User: How can a nanobody grip a helical surface where acidic side chains lie beside greasy and aromatic ones? The target is bacterial urease subunit gamma.

Target: MKLNYPESIAYISSELMEAARDGKMTVAEMMDWGTKLLTRDQVMEGVPEMIHDVQIECLFPDGNKLVTVHDPIR

Starting nanobody: QVQLVESGGGLVQAGGSLRLSCAASRRTVIIYLMAWFRQAPGKEREFVAKIRIFSGRTTYGDSVKGRFTISRDNAEYLVYLQMDSLKPEDTAVYYCAAGSSVGYGLTPEAYDYWGQGTQVTVSS

Predicted complex (target, then binder):
Amino acid sequence: MKLNYPESIAYISSELMEAARDGKMTVAEMMDWGTKLLTRDQVMEGVPEMIHDVQIECLFPDGNKLVTVHDPIR
Amino acid sequence: QVQLVESGGGLVQAGGSLRLSCAASRRTVIIYLMAWFRQAPGKEREFVAKIRIFSGRTTYGDSVKGRFTISRDNAEYLVYLQMDSLKPEDTAVYYCAAGSSVGYGLTPEAYDYWGQGTQVTVSS
């Protein structure tokens, strides 16, 4: 099955939040990693171009930090 | 709806290995998570491992880290649990679970669909 727009946002957000709780990546590493979570063939046509940024306040072991992923589906 | 079918359980000597499989069929919803849980007699169901279907990212329970590996078939909702260096305390019924929500997935309540379980017995 392919993800629509809101499903893609929800999925990327959940991956970022879980990875932050694990505490194994810095914010910079997560911003890069966030562009590798979904590929074009995993989403419906047009979805990559609709998603410009995903910005999530994520809980890291040392506190909340803002993670912004630009153009996450490439 | 989702139907889960487990296989691969059995009897093995301590130090041995087993590989469990779980196939999800009749998928009418998106499955985001697949996981293994286990339950030994007289104990609560314990999280073993999970995999996030789209990313392949894995998480393990502390008692199995380094010994168990969860993996997936890229094209299908077919998930494996490779169990190495088995110990008698790994003896349990192993359940496959699937989640249609994007939650954290470390507790049974996060999973909507469950298999019937497969017995793993590790003799000393």
């Amino acid at each position: 099955m392919k993800l629509n727009y809101p499903e893609s946002i929800a999925y990327i957000s959940s991956e970022l939040m879980e990875a932050a709780r694990d505490g194994k990546m810095t914010v910079a590493e997560m911003m890069d990693w966030g562009t590798k979570l979904l590929t074009r063939d995993q989403v419906m046509e047009g979805v990559p171009e609709m998603i410009h940024d995903v910005q999530i306040e994520c809980l890291f072991p040392d506190g909340n930090k803002l993670v912004t992923v630009h153009d996450p589906i490439r | 709806q989702v139907q889960l079918v487990e296989s691969g359980g059995g009897l093995v000597q301590a130090g041995g290995s087993l590989r469990l499989s779980c196939a999800a069929s009749r998928r009418t919803v998106i499955i985001y998570l697949m996981a293994w849980f286990r339950q030994a007699p007289g104990k609560e169901r314990e999280f073993v491992a999970k995999i996030r279907i789209f990313s392949g990212r894995t998480t393990y329970g502390d008692s199995v880290k380094g010994r168990f590996t969860i993996s997936r078939d890229n094209a299908e909702y077919l998930v494996y649990l490779q169990m190495d260096s088995l110990k008698p305390e790994d003896t349990a019924v192993y359940y496959c679970a699937a989640g249609s929500s994007v939650g954290y997935g470390l507790t049974p309540e996060a999973y909507d669909y469950w298999g019937q379980g497969t017995q793993v017995t590790v003799s000393s």

Reply: It has to offer polar partners to the charges it buries while covering the nonpolar patches. At the start, binder K50, R52 and R57 in CDR2 form salt bridges among target E15, E18 and D22, while binder I30, Y32, F54 and V102 cover the area around target L3 and Y11. Numbering is sequential along each chain, not an antibody scheme. All structures and binding outcomes here are computational estimates, and none has been measured.

User: What happens with binder mutations I30L, R57Y and Y104D?

Reply: The variant ranks lower than the start. I30 in CDR1 touches target M1 and L3, R57 pairs with target D22, and Y104 in CDR3 lies against target E18 and R21. Losing a salt bridge and placing an acid near E18 could both hurt, but the new contacts cannot be placed reliably.

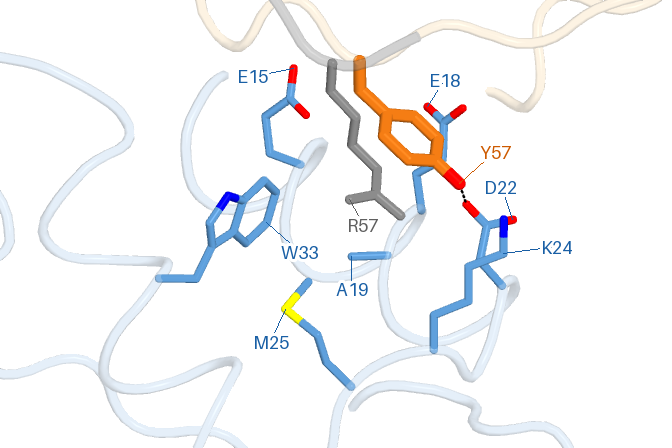
R57Y near target A19, D22 and W33, with the old side chain gray, the new one orange and target residues blue. Dashes in these pictures mark polar contacts in a single prediction; some don't hold up in repeat predictions, and the text doesn't count them.

User: And I30N with V102F?

Reply: The ranking is about unchanged. N30 keeps target M1 but loses L3, and F102 in CDR3 trades target S14 for A10 while staying on Y11. Binder Y32 leaves Y11 and hydrogen-bonds to target E7. Gains and losses may cancel, and the start remains the running best.

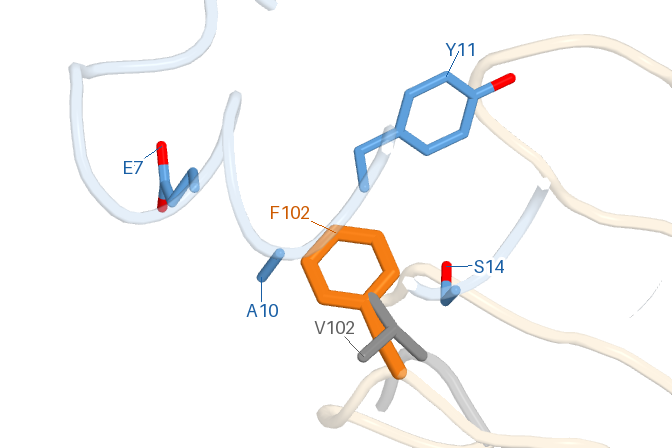
V102F beside target E7, A10, Y11 and S14.

User: What about T28I, R52N and F54V?

Reply: Together they are predicted to destabilize the complex. T28 only grazes target M1, but R52 bridges target E15 and E18, and F54 covers target L3, Y11 and L38. Shortening both CDR2 side chains plausibly costs charge pairing and nonpolar contact, though the resulting pose is uncertain.

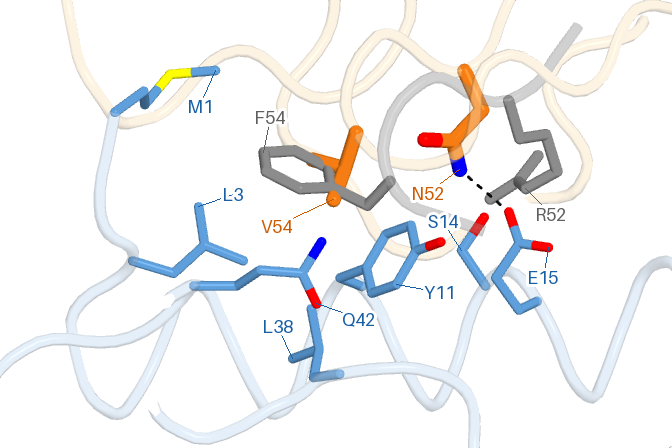
R52N and F54V near target L3, Y11, E15 and L38.

User: Suppose it is R52I, T59S and Y104E?

Reply: That ranks lower, with no dependable pose. Isoleucine cannot replace R52's salt bridges, serine may alter T59's hydrogen bond to target E18, and glutamate at 104 could repel that same acid. Their separate effects are unknown.

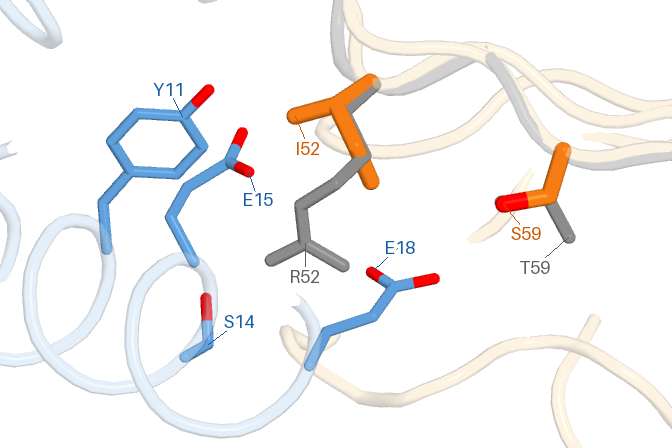
R52I and T59S near target E15 and E18, with the variant laid onto the earlier design's pose.

User: What does V102F do alone?

Reply: It leaves the ranking essentially level. Valine touches target Y11 and S14, and the phenylalanine's position is unresolved here. The larger ring seems tolerated, but it is not carried forward.

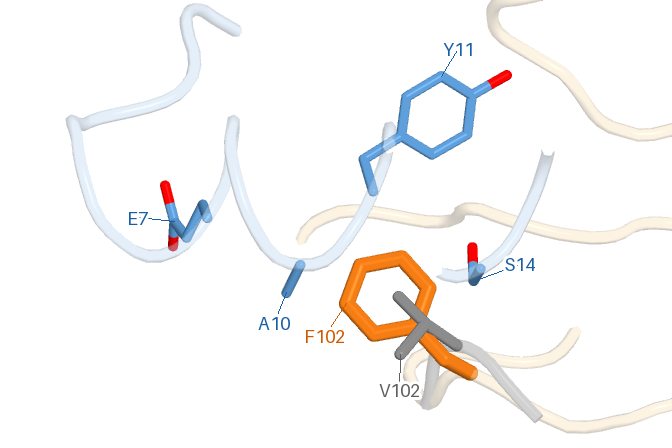
V102F alone, near target A10, Y11 and S14.

User: And I30N alone?

Reply: This mutation is predicted to destabilize the complex. A polar amide may cover target M1 and L3 less well than isoleucine does, although the model cannot settle where it sits.

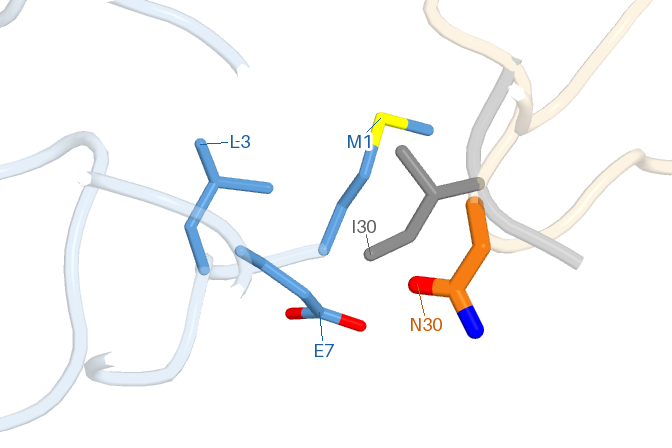
I30N near target M1, L3 and E7.

User: How do R57H and Y104R fare?

Reply: They rank about even with the start, which stays the running best. H57 replaces the salt bridge to target D22 with a hydrogen bond and loses contact with target A19 and W33. R104 gains a salt bridge to target E18 but approaches the positive target R21, which may offset the benefit.

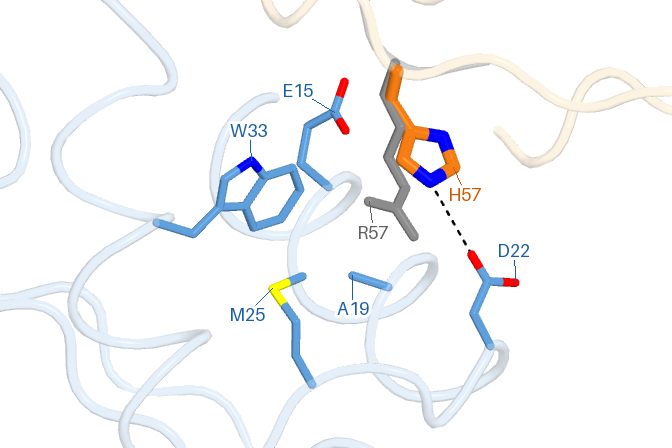
R57H among target A19, D22 and W33.

User: What about I30N with R57L?

Reply: The pair ranks lower, and its contacts are uncertain. Leucine cannot give target D22 the polar partner that arginine does. However, I30N already ranks lower alone, so leucine's share is unclear.

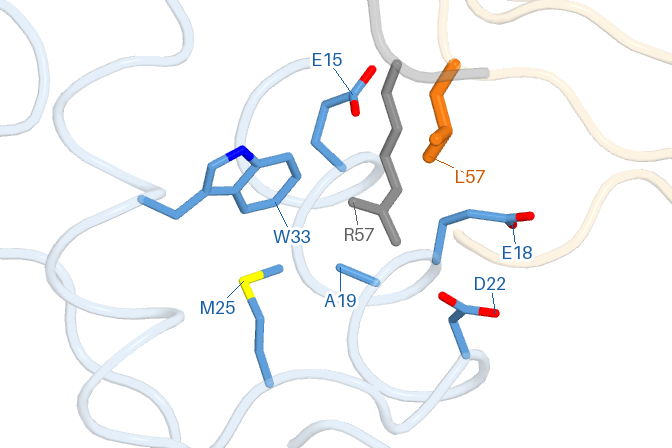
R57L near target A19, D22, M25 and W33.

User: And F54W?

Reply: It is predicted to stabilize the complex and becomes the running best. Tryptophan meets the same target residues as phenylalanine: L3, Y11 and L38. Its larger ring probably covers this nonpolar patch more fully, even though binder S55 loses a backbone hydrogen bond to Y11.

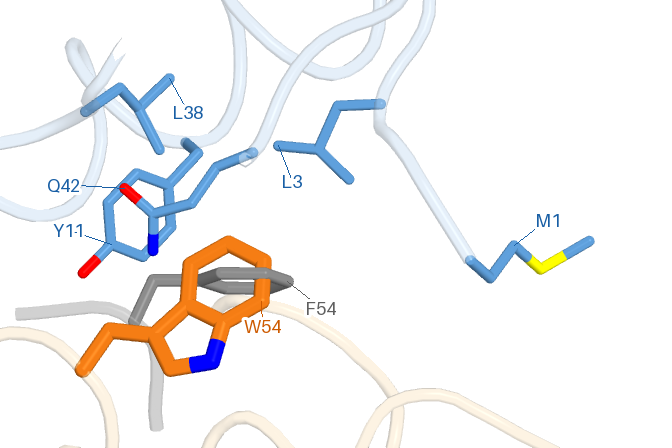
F54W against target L3, Y11 and L38.

User: On that background, what do Y32N, R52K and Y104F do?

Reply: The variant ranks far lower, with no trustworthy pose. N32 removes a ring from target Y11, and F104 drops a hydroxyl near target E18 and R21. K52 keeps the charge but lacks arginine's broad guanidinium group, which reaches target S14, E15 and E18. Any of these could contribute.

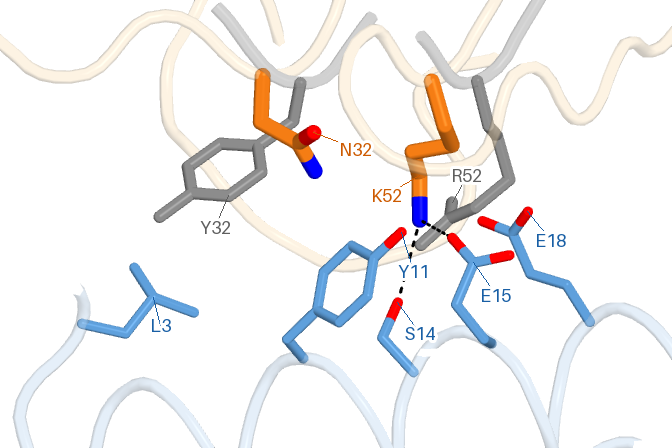
R52K and Y32N near target Y11, S14, E15 and E18.

User: How about S55N, G103R and Y104D?

Reply: The prediction is strong destabilization. S55 hydrogen-bonds to target E15, G103 skims target E18, and Y104 rests on E18 and R21. Arginine might crowd the glycine's place and aspartate might repel E18, but no reliable pose confirms either idea.

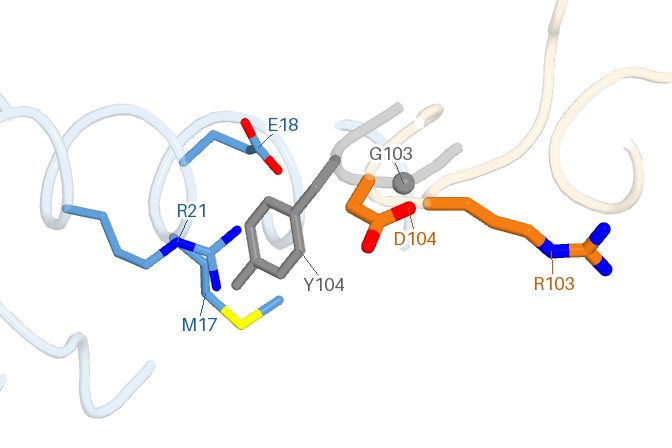
Y104D and G103R near target M17, E18 and R21.

User: And Y32F, R52Y and V102L?

Reply: These rank far below the running best. Positions 32 and 102, both against target Y11, change modestly, while tyrosine at 52 removes the charge facing target E15 and E18. That loss is the likeliest cause, though it is not isolated and the new arrangement is unclear.

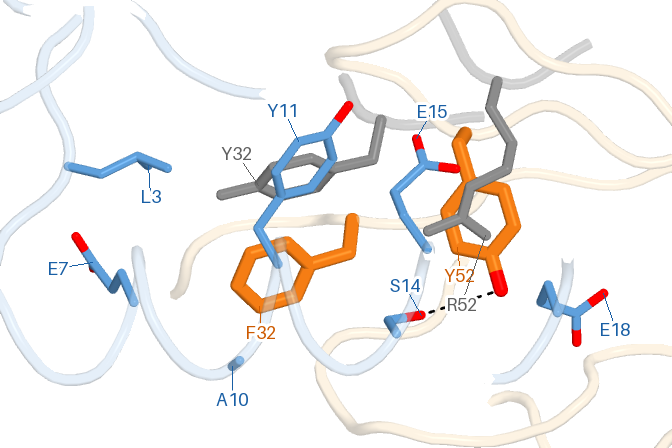
R52Y and Y32F near target Y11, E15 and E18.

User: What do I30N and V102F do with W54 present?

Reply: Now they rank higher, and both join the running best. I30 touches only target M1 in this background, and N30 keeps that contact while adding a hydrogen bond to M1's backbone. F102 gives up target S14 to spread across E7, A10 and Y11, and binder Y32 shifts from Y11 to L3. The pair is neutral with F54, so its value seems to depend on its surroundings.

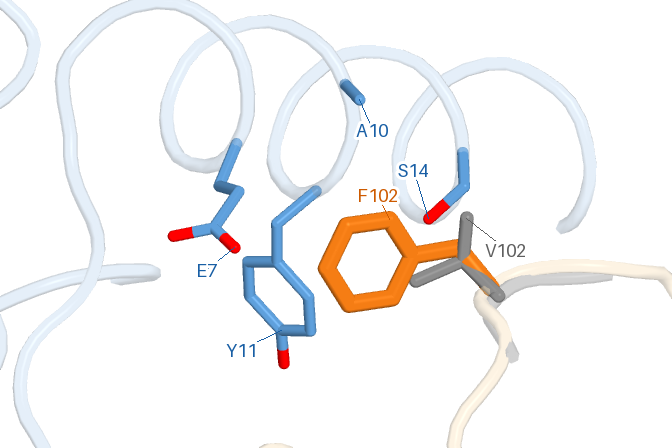
V102F in the W54 background, with target E7, A10, Y11 and S14.

User: What about S55H, R57Y and G99S?

Reply: The set is predicted to stabilize the complex and is carried forward. H55 retains serine's hydrogen bond to target E15 and adds contact with target W33 and L37. Y57 exchanges the D22 salt bridge for a hydrogen bond while staying against W33. Position 99 has no lasting target contact either way. Elsewhere, binder T59 hydrogen-bonds to D22, Y32 returns to target Y11, and R52 loses its bond to target S14. Rings that combine polar bonding with surface coverage may suit this region, but no mutation can take sole credit.

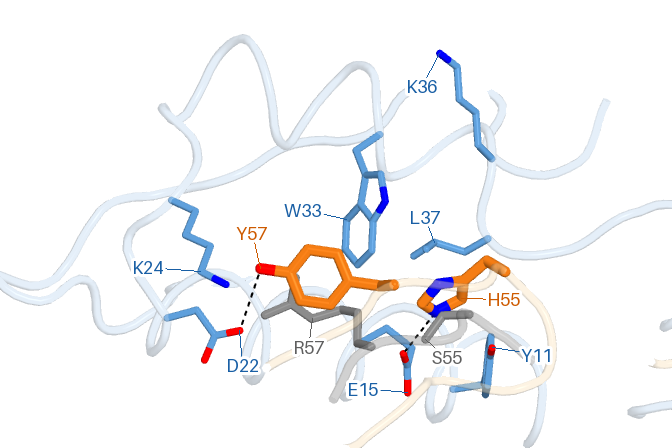
R57Y and S55H beside target E15, D22, W33 and L37.

User: And T28K with L33Q?

Reply: This variant ranks higher and becomes the running best. In CDR1, K28 only brushes target M1, as threonine does, and Q33 makes a faint new contact with target E18. Binder G105 gains a backbone hydrogen bond to E18, so the effect may be indirect. The mutated side chains' own contacts explain little.

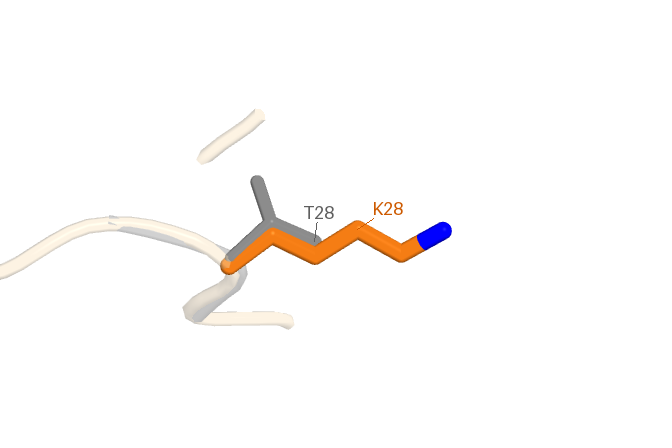
T28K, with no target residue close enough to be drawn.

User: What follows from R52Y, Y57F and T59H?

Reply: They are predicted to destabilize the complex sharply. Y52 gives up the salt bridges to target E15 and E18, F57 lacks the hydroxyl that bonds to target D22, and H59 adds bulk near D22. The pose is unreliable, but leaving these acids short of partners is a plausible cause.

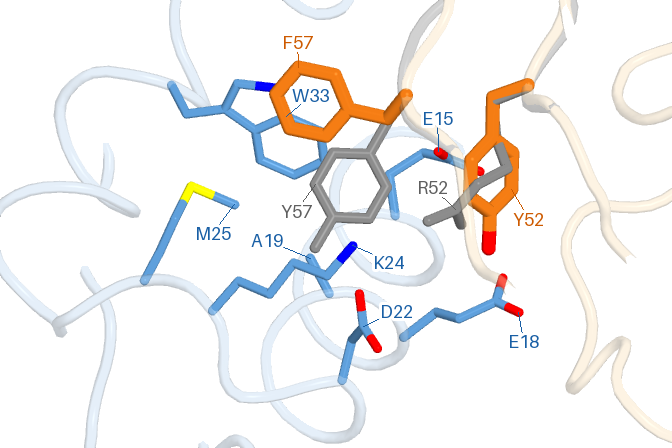
R52Y and Y57F near target E15, E18 and D22, with the variant laid onto the earlier design's pose.

User: And R52Q alone?

Reply: It ranks lower and is not kept. Glutamine touches target E15 and hydrogen-bonds to target E18, but arginine's salt bridges are gone, and binder H55 loses its packing against E15. This suggests that a neutral polar group cannot fully replace arginine here.

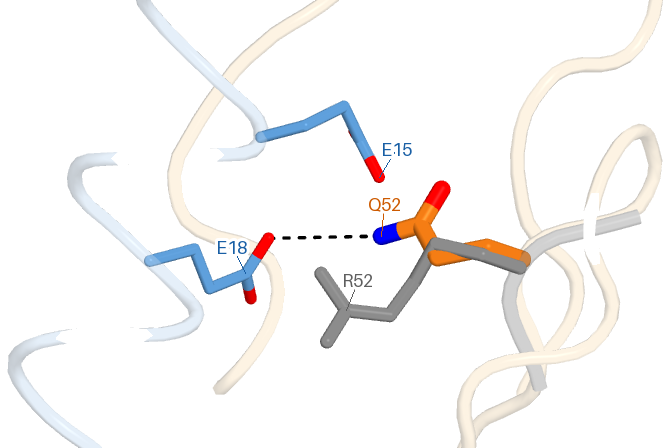
R52Q beside target E15 and E18.

User: Which design is best overall?

Reply: The one carrying T28K, I30N, L33Q, F54W, S55H, R57Y, G99S and V102F. It ranks far higher than the start, with moderate confidence in its predicted interface.

Final nanobody: QVQLVESGGGLVQAGGSLRLSCAASRRKVNIYQMAWFRQAPGKEREFVAKIRIWHGYTTYGDSVKGRFTISRDNAEYLVYLQMDSLKPEDTAVYYCAASSSFGYGLTPEAYDYWGQGTQVTVSS

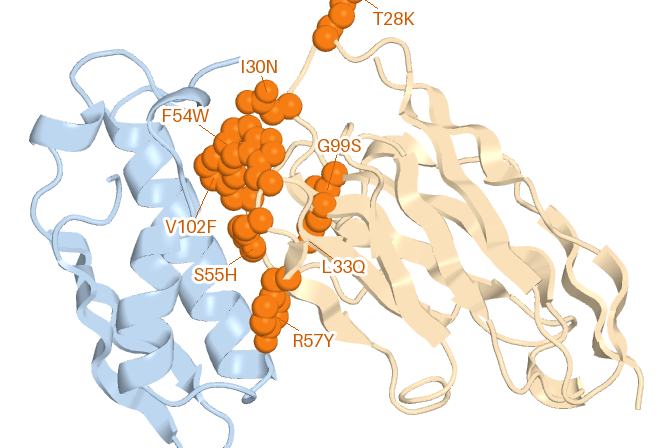
The whole final complex, with the target pale blue, the binder pale orange and side chains that differ from the start as orange spheres.

User: So what does this target want from a binder?

Reply: The predictions favor positive charge at the acidic center, flanked by aromatic rings. Binder R52 pairs with target E15 and E18, supported by binder K50 at E18. Every variant replacing R52 ranks lower, though only glutamine is tested alone.

The clearest single gain is a large aromatic at binder position 54, with tryptophan covering target L3, Y11, L38 and Q42. Binder H55 and Y57, favored as part of a set, hydrogen-bond to target E15 and D22 respectively while lying against W33. Binder Y32 and F102 meet target Y11, and binder Y104 rests on target E18 and R21. N30 at target M1 and F102 gain only when tested together with W54 present.

The predictions argue against removing the charge at 52. More tentatively, since the evidence comes from combined mutations, they disfavor shrinking 54, placing an acid at 104, or leaving 57 unable to hydrogen-bond to target D22.